The surface covered by the binder is a helical face of a DUF1657 domain-containing protein from Clostridium. Nonpolar methionine, leucine and isoleucine side chains share this face with several acidic residues.

Target sequence: MNCYEAMKRMLEIDSKMLELGKLLANAKTVDDKARYEASIDTLELEFIKLKHQLQFTELNTNNPLNL

The binder is a nanobody of 126 residues, numbered sequentially along the chain rather than by an antibody convention.

Starting sequence: QVQLVETGGGLVQPGGSLRLSCTASGFTLSGYVTRWVRQAPGKGLEWLSGISADDGSTTYADSVKGRFTISRDNAKNTLYLQMNSLQPDDTAVYFCAAREPVTEDNPYVGRLKSYWGQGTQVTVSS

Predicted starting complex, target first:
Amino acid sequence: MNCYEAMKRMLEIDSKMLELGKLLANAKTVDDKARYEASIDTLELEFIKLKHQLQFTELNTNNPLNL
Amino acid sequence: QVQLVETGGGLVQPGGSLRLSCTASGFTLSGYVTRWVRQAPGKGLEWLSGISADDGSTTYADSVKGRFTISRDNAKNTLYLQMNSLQPDDTAVYFCAAREPVTEDNPYVGRLKSYWGQGTQVTVSS
């Protein structure tokens, strides 16, 4: 994945997390909340990985999920 | 300094049990959505269980329901994962995570504070 594609995916992830945040804020059942939370966690970790791919790793040495 | 630290990992035989701990410093866990996630070798992340910030309700992935129990001790600022009936497929690095709750006034998840631990290795092998 090149730099342009990584930045495009990060923008897409941010948009998806916003929509999931709205769904989560209005969720009425425990099961719906759990599904939205799990989806957000997956996207957050992908976002962090992409961010580190665009940066030098030493600036984010306190984030072990993206080593 | 803000930190999440996982402990309690190790080597266990199939059928065994472990209790993982995740202690927060620099912030109070009870105000955050707290959860456990794992990553098996060569695999993606799997969400396991979480505690809601608003009502303290717990949820579990189907893969661990009935075997794993999430809990939180607010006095110790610590999140726990009790893991029973462990099998080789449960071998992974286990992470705890905490995120500010989503509200109607602030649904921007990407702007909420979010913290992840460094993980603790759990190995289930005979």

At the outset, the binder's CDR3 loop lies over target Met17, Leu18, Gly21 and Ile40, while its Arg35 and Arg99 face target Glu37, Asp41 and Glu44. Framework residues Leu45 and Trp47 also rest on the target. All structures and outcomes here are computed, and statements about binding describe the predicted quality of the interface, without support from experiment. Each trial mutates the best binder so far, called the parent sequence.

## Trial 1: p.Gly110Leu

The CDR3 mutation p.Gly110Leu gives higher predicted affinity. Glycine only grazes target Asp14 and Met17, whereas leucine packs against both and reaches Phe47. Binder Pro107 also gains contact with target Gly21. Leucine probably covers nonpolar surface that glycine leaves exposed, and it is carried forward.

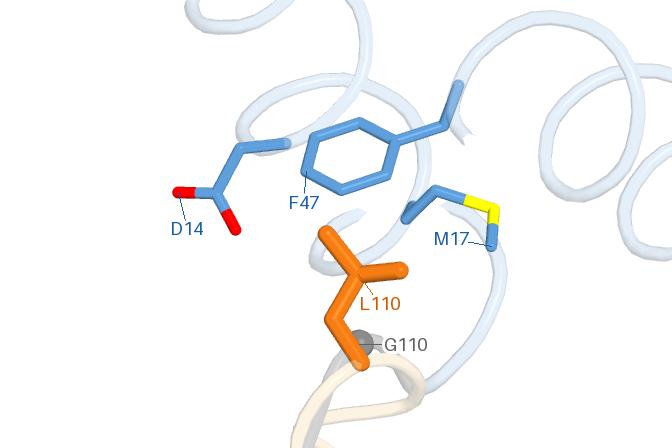
Binder p.Gly110Leu is shown with the old residue in gray, the new in orange, and target Asp14, Met17 and Phe47 in blue. Here and below, any dashes link polar atoms that lie close in one sampled model; the text counts only contacts that most of the models share.

## Trial 2: p.Val102Ile

With p.Val102Ile, also in CDR3, predicted affinity is lower. Valine sits against target Gly21, Leu24 and Ala25. Isoleucine, although larger, loses Ala25, and binder Pro107 leaves target Leu18 amid other shifts. The extra carbon may disturb the seating of the loop, and valine stays.

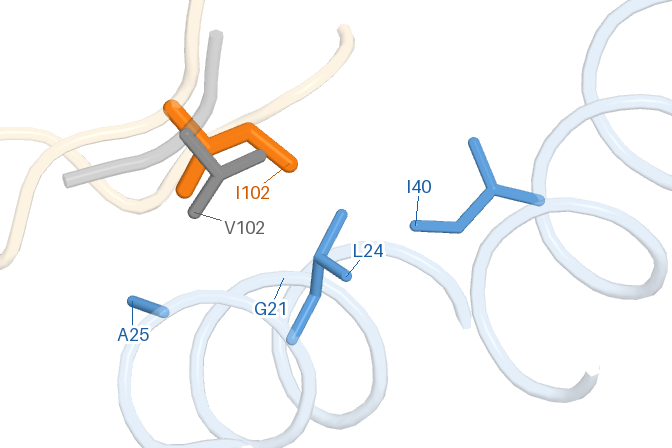
Binder p.Val102Ile appears with target Gly21, Leu24, Ala25 and Ile40.

## Trial 3: p.Asp54Gln and p.Tyr108Phe

Combining p.Asp54Gln in CDR2 with p.Tyr108Phe in CDR3 makes a poorer predicted binder. In the parent sequence, Asp54 lies at the edge of contact with target Lys33, and Tyr108 rests on target Leu18. The mutations remove a charge and a hydroxyl group, but the variant cannot be placed reliably, and neither loss can be singled out. Both mutations are dropped.

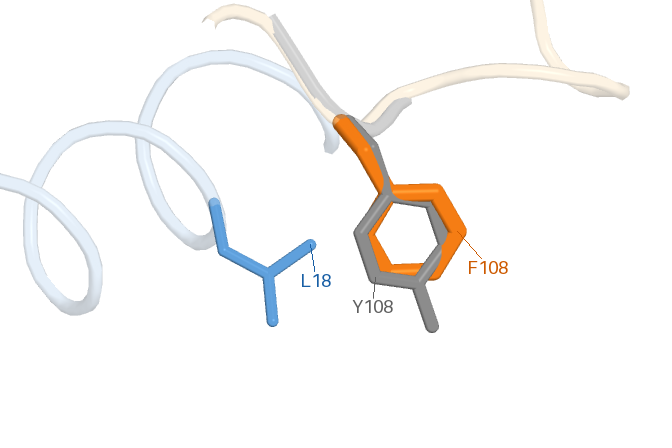
Binder p.Tyr108Phe is drawn beside target Leu18.

## Trial 4: p.Tyr108Ser and p.Ser114His

The CDR3 pair p.Tyr108Ser and p.Ser114His lowers predicted affinity. Serine at 108 lacks the ring that meets target Leu18, and histidine at 114 replaces a small hydrogen-bond partner of target Glu44. Either could be costly, but no dependable model of the complex emerges. The parent sequence stands.

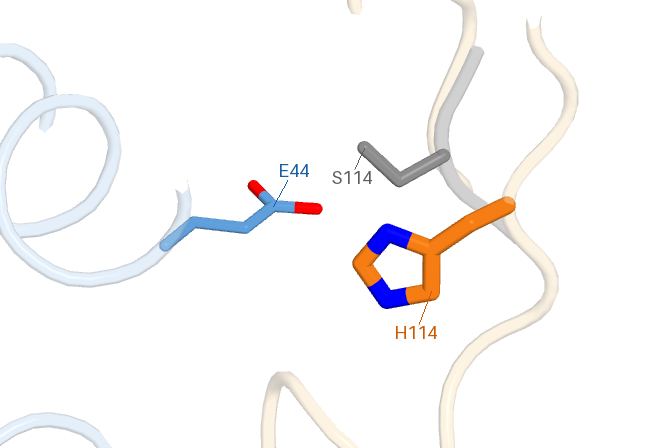
Binder p.Ser114His is shown with target Glu44.

## Trial 5: p.Glu104Gln

After p.Glu104Gln in CDR3, predicted affinity is essentially unchanged. Glutamate hardly reaches target Ala25 and Asn26, while the neutral glutamine contacts the first and hydrogen-bonds to the second. Contacts elsewhere are both gained and lost, so a new hydrogen bond need not bring a net benefit. Glu104 is retained.

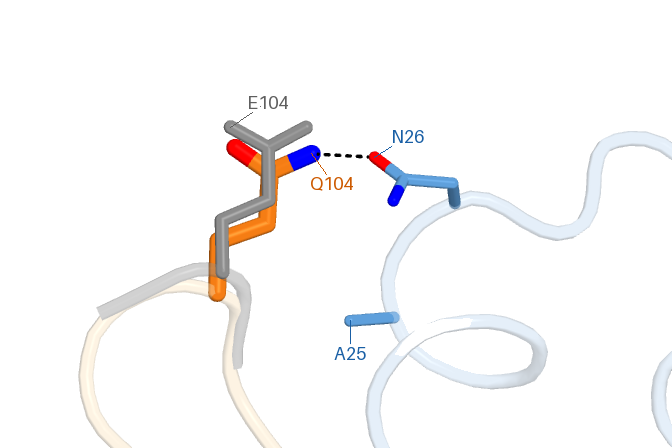
Target Ala25 and Asn26 accompany binder p.Glu104Gln.

## Trial 6: p.Arg35Asn

In CDR1, p.Arg35Asn produces a much poorer predicted binder. Arginine forms a salt bridge with target Asp41, and the variant has no well-defined position on the target. Short, neutral asparagine presumably lacks the reach and charge that this acidic patch calls for. Arg35 stays.

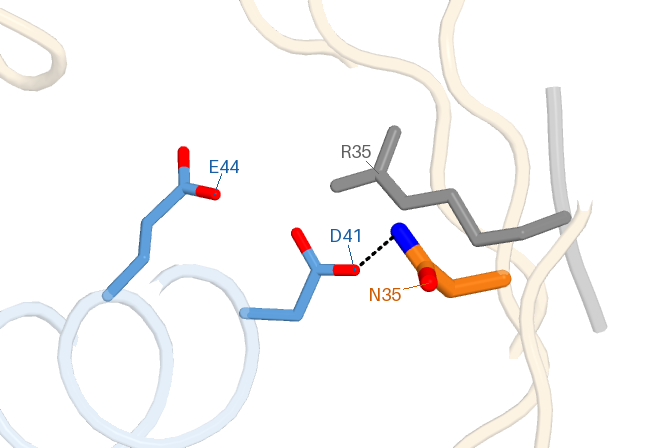
Binder p.Arg35Asn appears with target Asp41 and Glu44.

## Trial 7: p.Val102Leu

The mutation p.Val102Leu lowers predicted affinity and is not kept. Leucine is longer than valine and branches farther from the backbone, which may suit the surface at target Gly21, Leu24 and Ala25 less well. The modelled complex is too uncertain to confirm this.

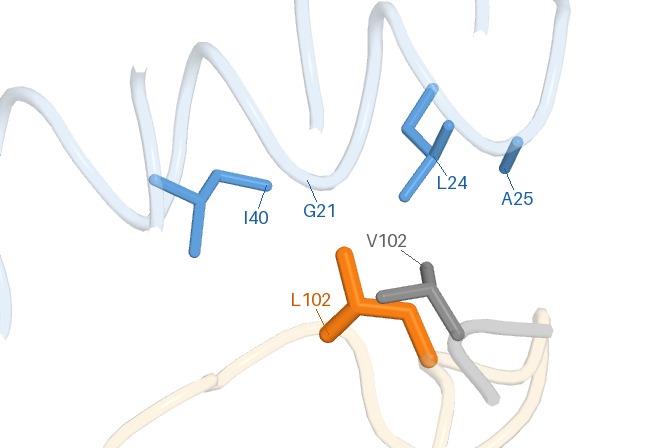
Binder p.Val102Leu is drawn with target Gly21, Leu24, Ala25 and Ile40.

## Trial 8: p.Tyr108Arg and p.Val109Pro

Together, the adjacent CDR3 mutations p.Tyr108Arg and p.Val109Pro make a better predicted binder. Arginine takes over the contact with target Leu18, and proline those with Met17 and Ile40. Binder Arg99 gains a salt bridge to target Asp41, while binder Pro107 loses target Gly21. Positive charge may suit the acidic target, and proline may stiffen the loop, but this trial cannot separate the effects. Both enter the parent sequence.

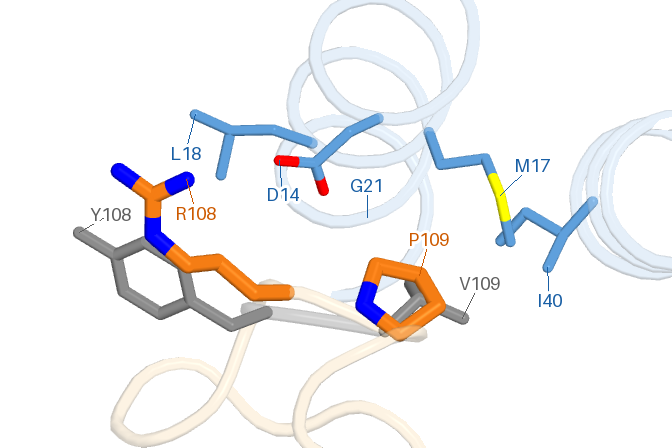
Binder p.Tyr108Arg and p.Val109Pro appear with target Asp14, Met17, Leu18, Gly21 and Ile40.

## Trial 9: p.Val102Met

With p.Val102Met, predicted affinity is far lower. Valine now touches target Gly21 and Leu24; methionine keeps Gly21 but exchanges Leu24 for Ile40. A long, flexible chain seems a poor substitute for a compact one here, even though both are nonpolar. Valine remains.

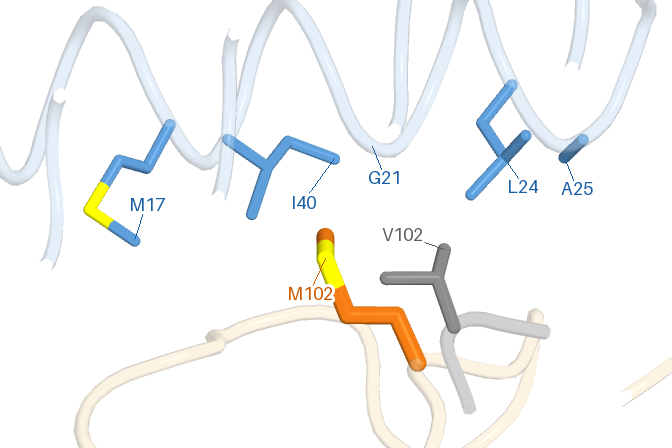
Binder p.Val102Met is shown with target Met17, Gly21, Leu24, Ala25 and Ile40.

## Trial 10: p.Leu110Ile

The isomeric exchange p.Leu110Ile yields a poorer predicted binder. Both side chains meet target Asp14, Met17 and Phe47, and the variant even adds a salt bridge from binder Asp54 to target Lys33. The contacts do not explain the result, though the position of the branch may affect the fit. Leucine is kept.

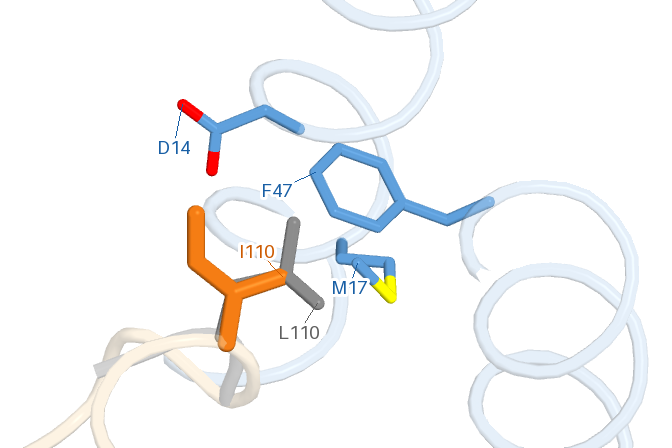
Target Asp14, Met17 and Phe47 are drawn with binder p.Leu110Ile.

## Trial 11: p.Val102Thr

Introducing p.Val102Thr lowers predicted affinity. Threonine resembles valine in shape but has a hydroxyl in place of a methyl group. It holds target Gly21 and loses Leu24, suggesting that nonpolar character matters here as well as size. The parent sequence is unchanged.

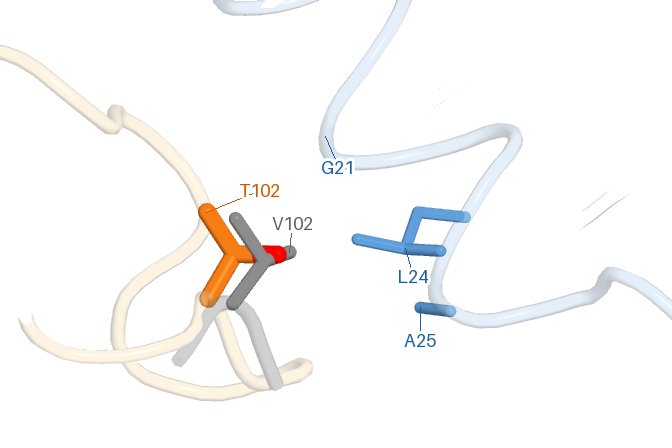
Binder p.Val102Thr appears with target Gly21, Leu24 and Ala25.

## Trial 12: p.Val33Asp

In CDR1, p.Val33Asp gives higher predicted affinity. Valine scarcely touches target Glu37, and aspartate puts a negative charge near it, which would ordinarily be repulsive. The local contacts therefore do not explain the gain.

Elsewhere, binder Leu45, Glu104 and Pro109 pick up target Asp41, Asn26 and Gly21, respectively, while binder Arg35 and Thr59 lose some packing. A small resettling of the interface may be responsible. Asp33 is carried forward.

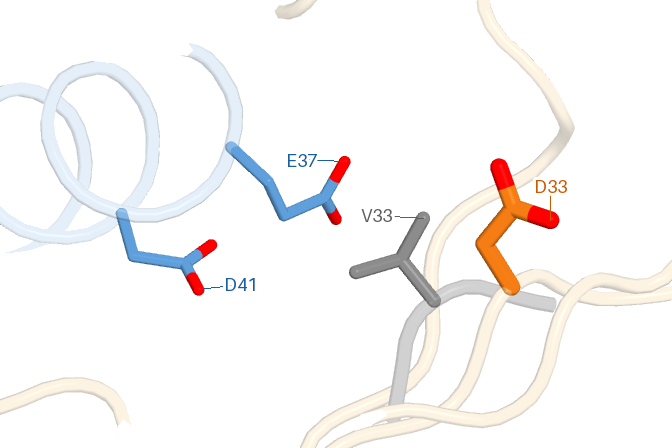
Binder p.Val33Asp is shown with target Glu37 and Asp41.

## Trial 13: p.Arg99Asn

The CDR3 mutation p.Arg99Asn leaves predicted affinity much lower. Arg99 forms salt bridges with target Glu37, Asp41 and Glu44, and without it no reliable binding arrangement is found. As at binder position 35, a long, positive side chain appears necessary opposite this acidic cluster. Arginine stays.

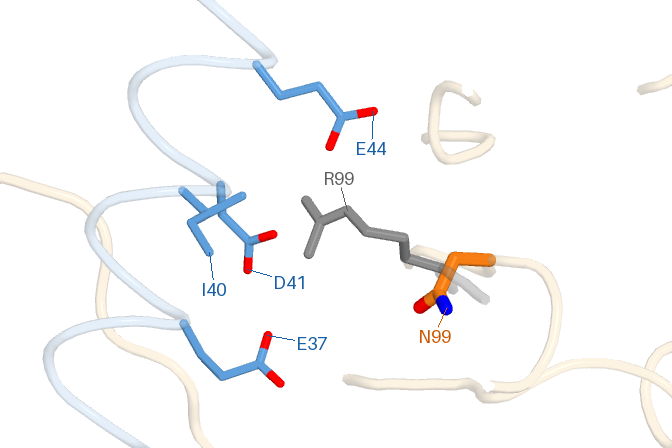
Binder p.Arg99Asn is drawn with target Glu37, Ile40, Asp41 and Glu44.

## Trial 14: p.Arg108Tyr

The reversion p.Arg108Tyr makes a far poorer predicted binder. Tyrosine keeps target Leu18 and adds packing and a hydrogen bond to Asp14, but binder Pro107 loses target Leu18, and binder Leu45 loses target Asp41. Those losses, or the missing positive charge, may outweigh the new contacts. This single mutation shows that Arg108 matters in its own right in the present sequence, and it is retained.

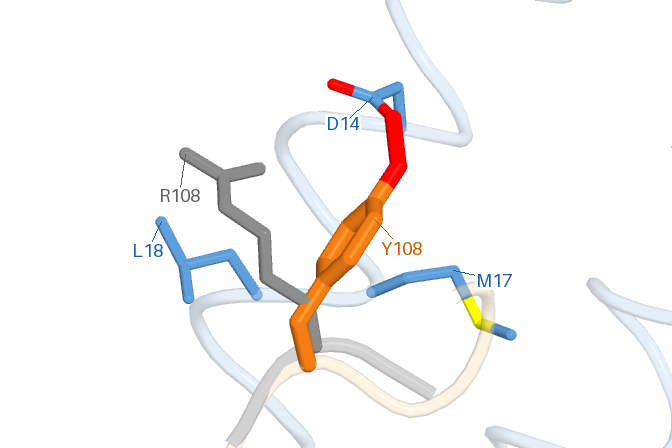
Binder p.Arg108Tyr appears with target Asp14, Met17 and Leu18.

## Trial 15: p.Asp33Val and p.Glu104Pro

When p.Asp33Val is paired with p.Glu104Pro, predicted affinity is lower. Valine replaces the like-charge approach to target Glu37 with packing, and position 104 shifts from target Asn26 to Ala25. Framework contacts also rearrange. The result agrees with the earlier preference for Asp33, although proline could contribute by constraining CDR3. Neither mutation is kept.

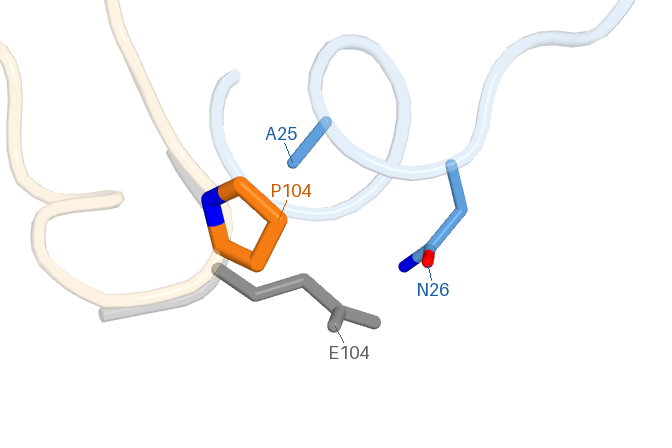
Binder p.Glu104Pro is shown beside target Ala25 and Asn26.

## Trial 16: p.Val102Tyr and p.Pro107Val

The CDR3 mutations p.Val102Tyr and p.Pro107Val give a much poorer predicted binder. Tyrosine holds target Leu24 but loses Gly21, and valine only brushes target Leu18, where proline was seated. Binder Pro109 also leaves target Gly21. A bulky ring, the loss of proline's rigidity, or both may displace the loop. The parent sequence stands.

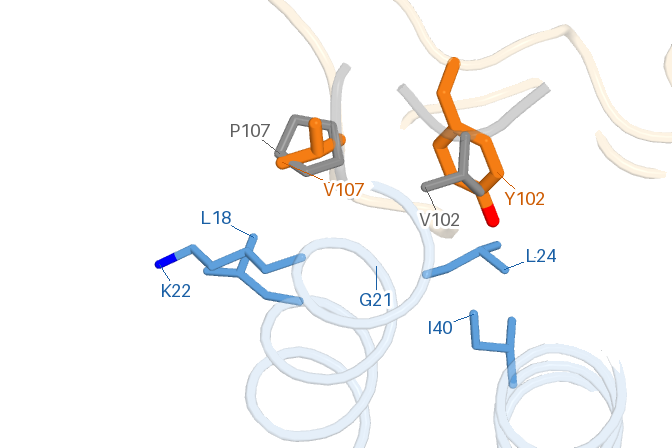
Binder p.Val102Tyr and p.Pro107Val appear with target Leu18, Gly21, Lys22, Leu24 and Ile40.

## Trial 17: p.Pro109Phe

With p.Pro109Phe, predicted affinity is higher. Phenylalanine meets the same target residues as proline: Met17, Gly21 and Ile40. Since glycine has no side chain, it can leave a hollow on a helix, which the ring may fill more completely. Binder Arg108 gains packing against target Asp14, although binder Val102 loses target Gly21 and Leu24. Phe109 joins the parent sequence.

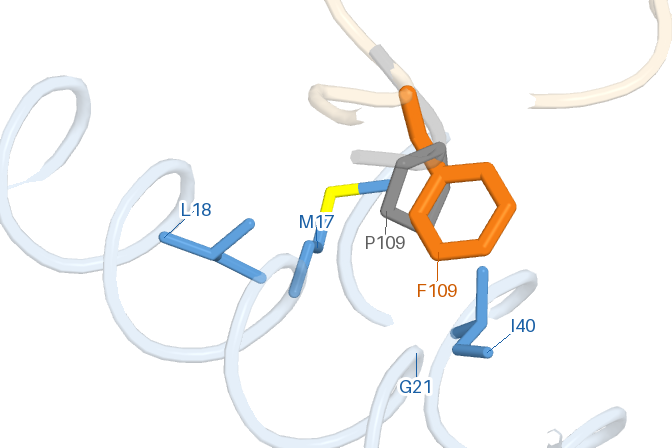
Binder p.Pro109Phe is drawn with target Met17, Leu18, Gly21 and Ile40.

## Trial 18: p.Arg108Tyr and p.Phe109Trp

Combining p.Arg108Tyr with p.Phe109Trp lowers predicted affinity sharply. Arg108 lies against target Leu18 and forms a salt bridge with Asp14, whereas tyrosine moves along the target to Gly21, Lys22 and Ala25. Tryptophan leaves the site occupied by phenylalanine and merely skims target Leu18. It may be too large, but p.Arg108Tyr was already costly alone, so its share is uncertain. Both mutations are discarded.

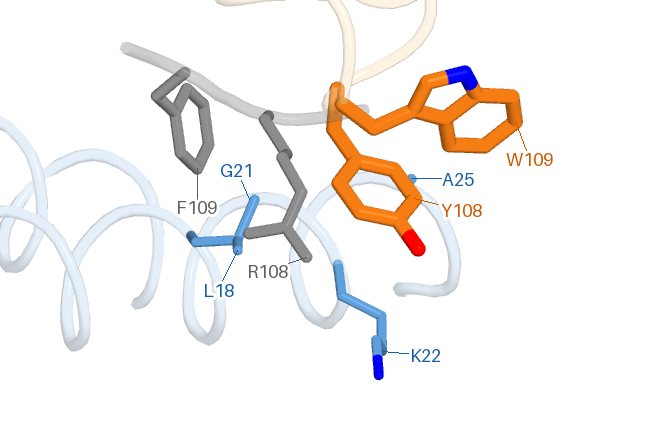
Binder p.Arg108Tyr and p.Phe109Trp are shown with target Leu18, Gly21, Lys22 and Ala25, with the old binder superimposed on the new pose.

## Trial 19: p.Arg35Tyr

The CDR1 mutation p.Arg35Tyr results in a far poorer predicted binder. Arginine pairs with target Asp41 and Glu44, and the variant cannot be positioned with confidence. Neither small asparagine nor large tyrosine replaces it, which points to charge as the likely requirement. Arg35 is retained.

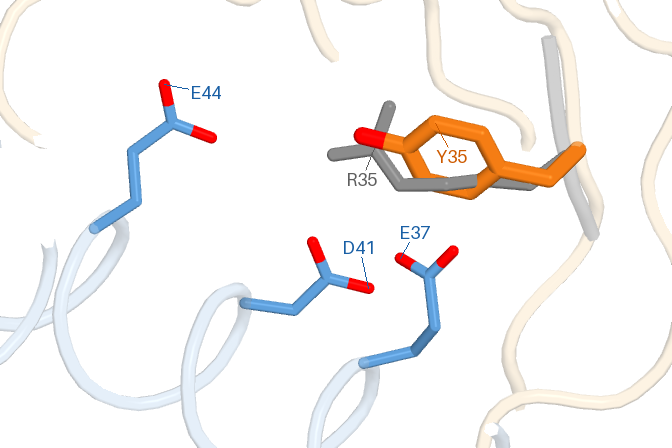
Binder p.Arg35Tyr appears with target Glu37, Asp41 and Glu44, with the variant superimposed on the earlier design's pose.

## The resulting design

The best design comes from trial 17 and carries p.Val33Asp, p.Tyr108Arg, p.Val109Phe and p.Gly110Leu. Its complex is modelled with confidence, and its predicted affinity is far higher than that of the starting sequence.

Final sequence: QVQLVETGGGLVQPGGSLRLSCTASGFTLSGYDTRWVRQAPGKGLEWLSGISADDGSTTYADSVKGRFTISRDNAKNTLYLQMNSLQPDDTAVYFCAAREPVTEDNPRFLRLKSYWGQGTQVTVSS

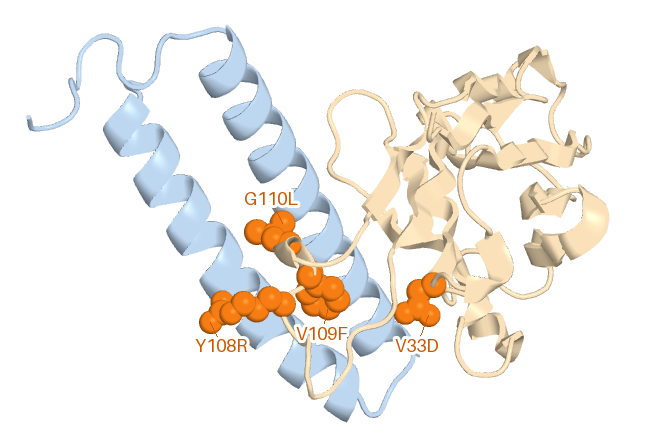
The final complex shows the target in pale blue, the binder in pale orange, and side chains that differ from the start as orange spheres.

## What the target wants from a binder

The predictions favor arginines at binder positions 35 and 99, opposite target Asp41 and Glu44. Around them, binder Ser114 and Trp116 hydrogen-bond to target Glu44, and framework Leu45 and Trp47 pack along the helical surface from target Lys33 to Leu45.

In CDR3, they favor Arg108, which offers packing to target Leu18 and charge to Asp14. Substantial nonpolar side chains follow it: Phe109 over target Met17, Gly21 and Ile40, and Leu110 against target Met17 and Phe47. Compact valine is preferred at binder position 102, although it was tested before Phe109 altered its contacts. Aspartate is preferred to valine at position 33, for reasons that remain unclear.

The predictions argue against neutral replacements for these arginines, larger or polar residues at 102, and isoleucine at 110. They favor positive charge opposite the target's acidic residues, together with nonpolar side chains of the appropriate shape over its hydrophobic patch.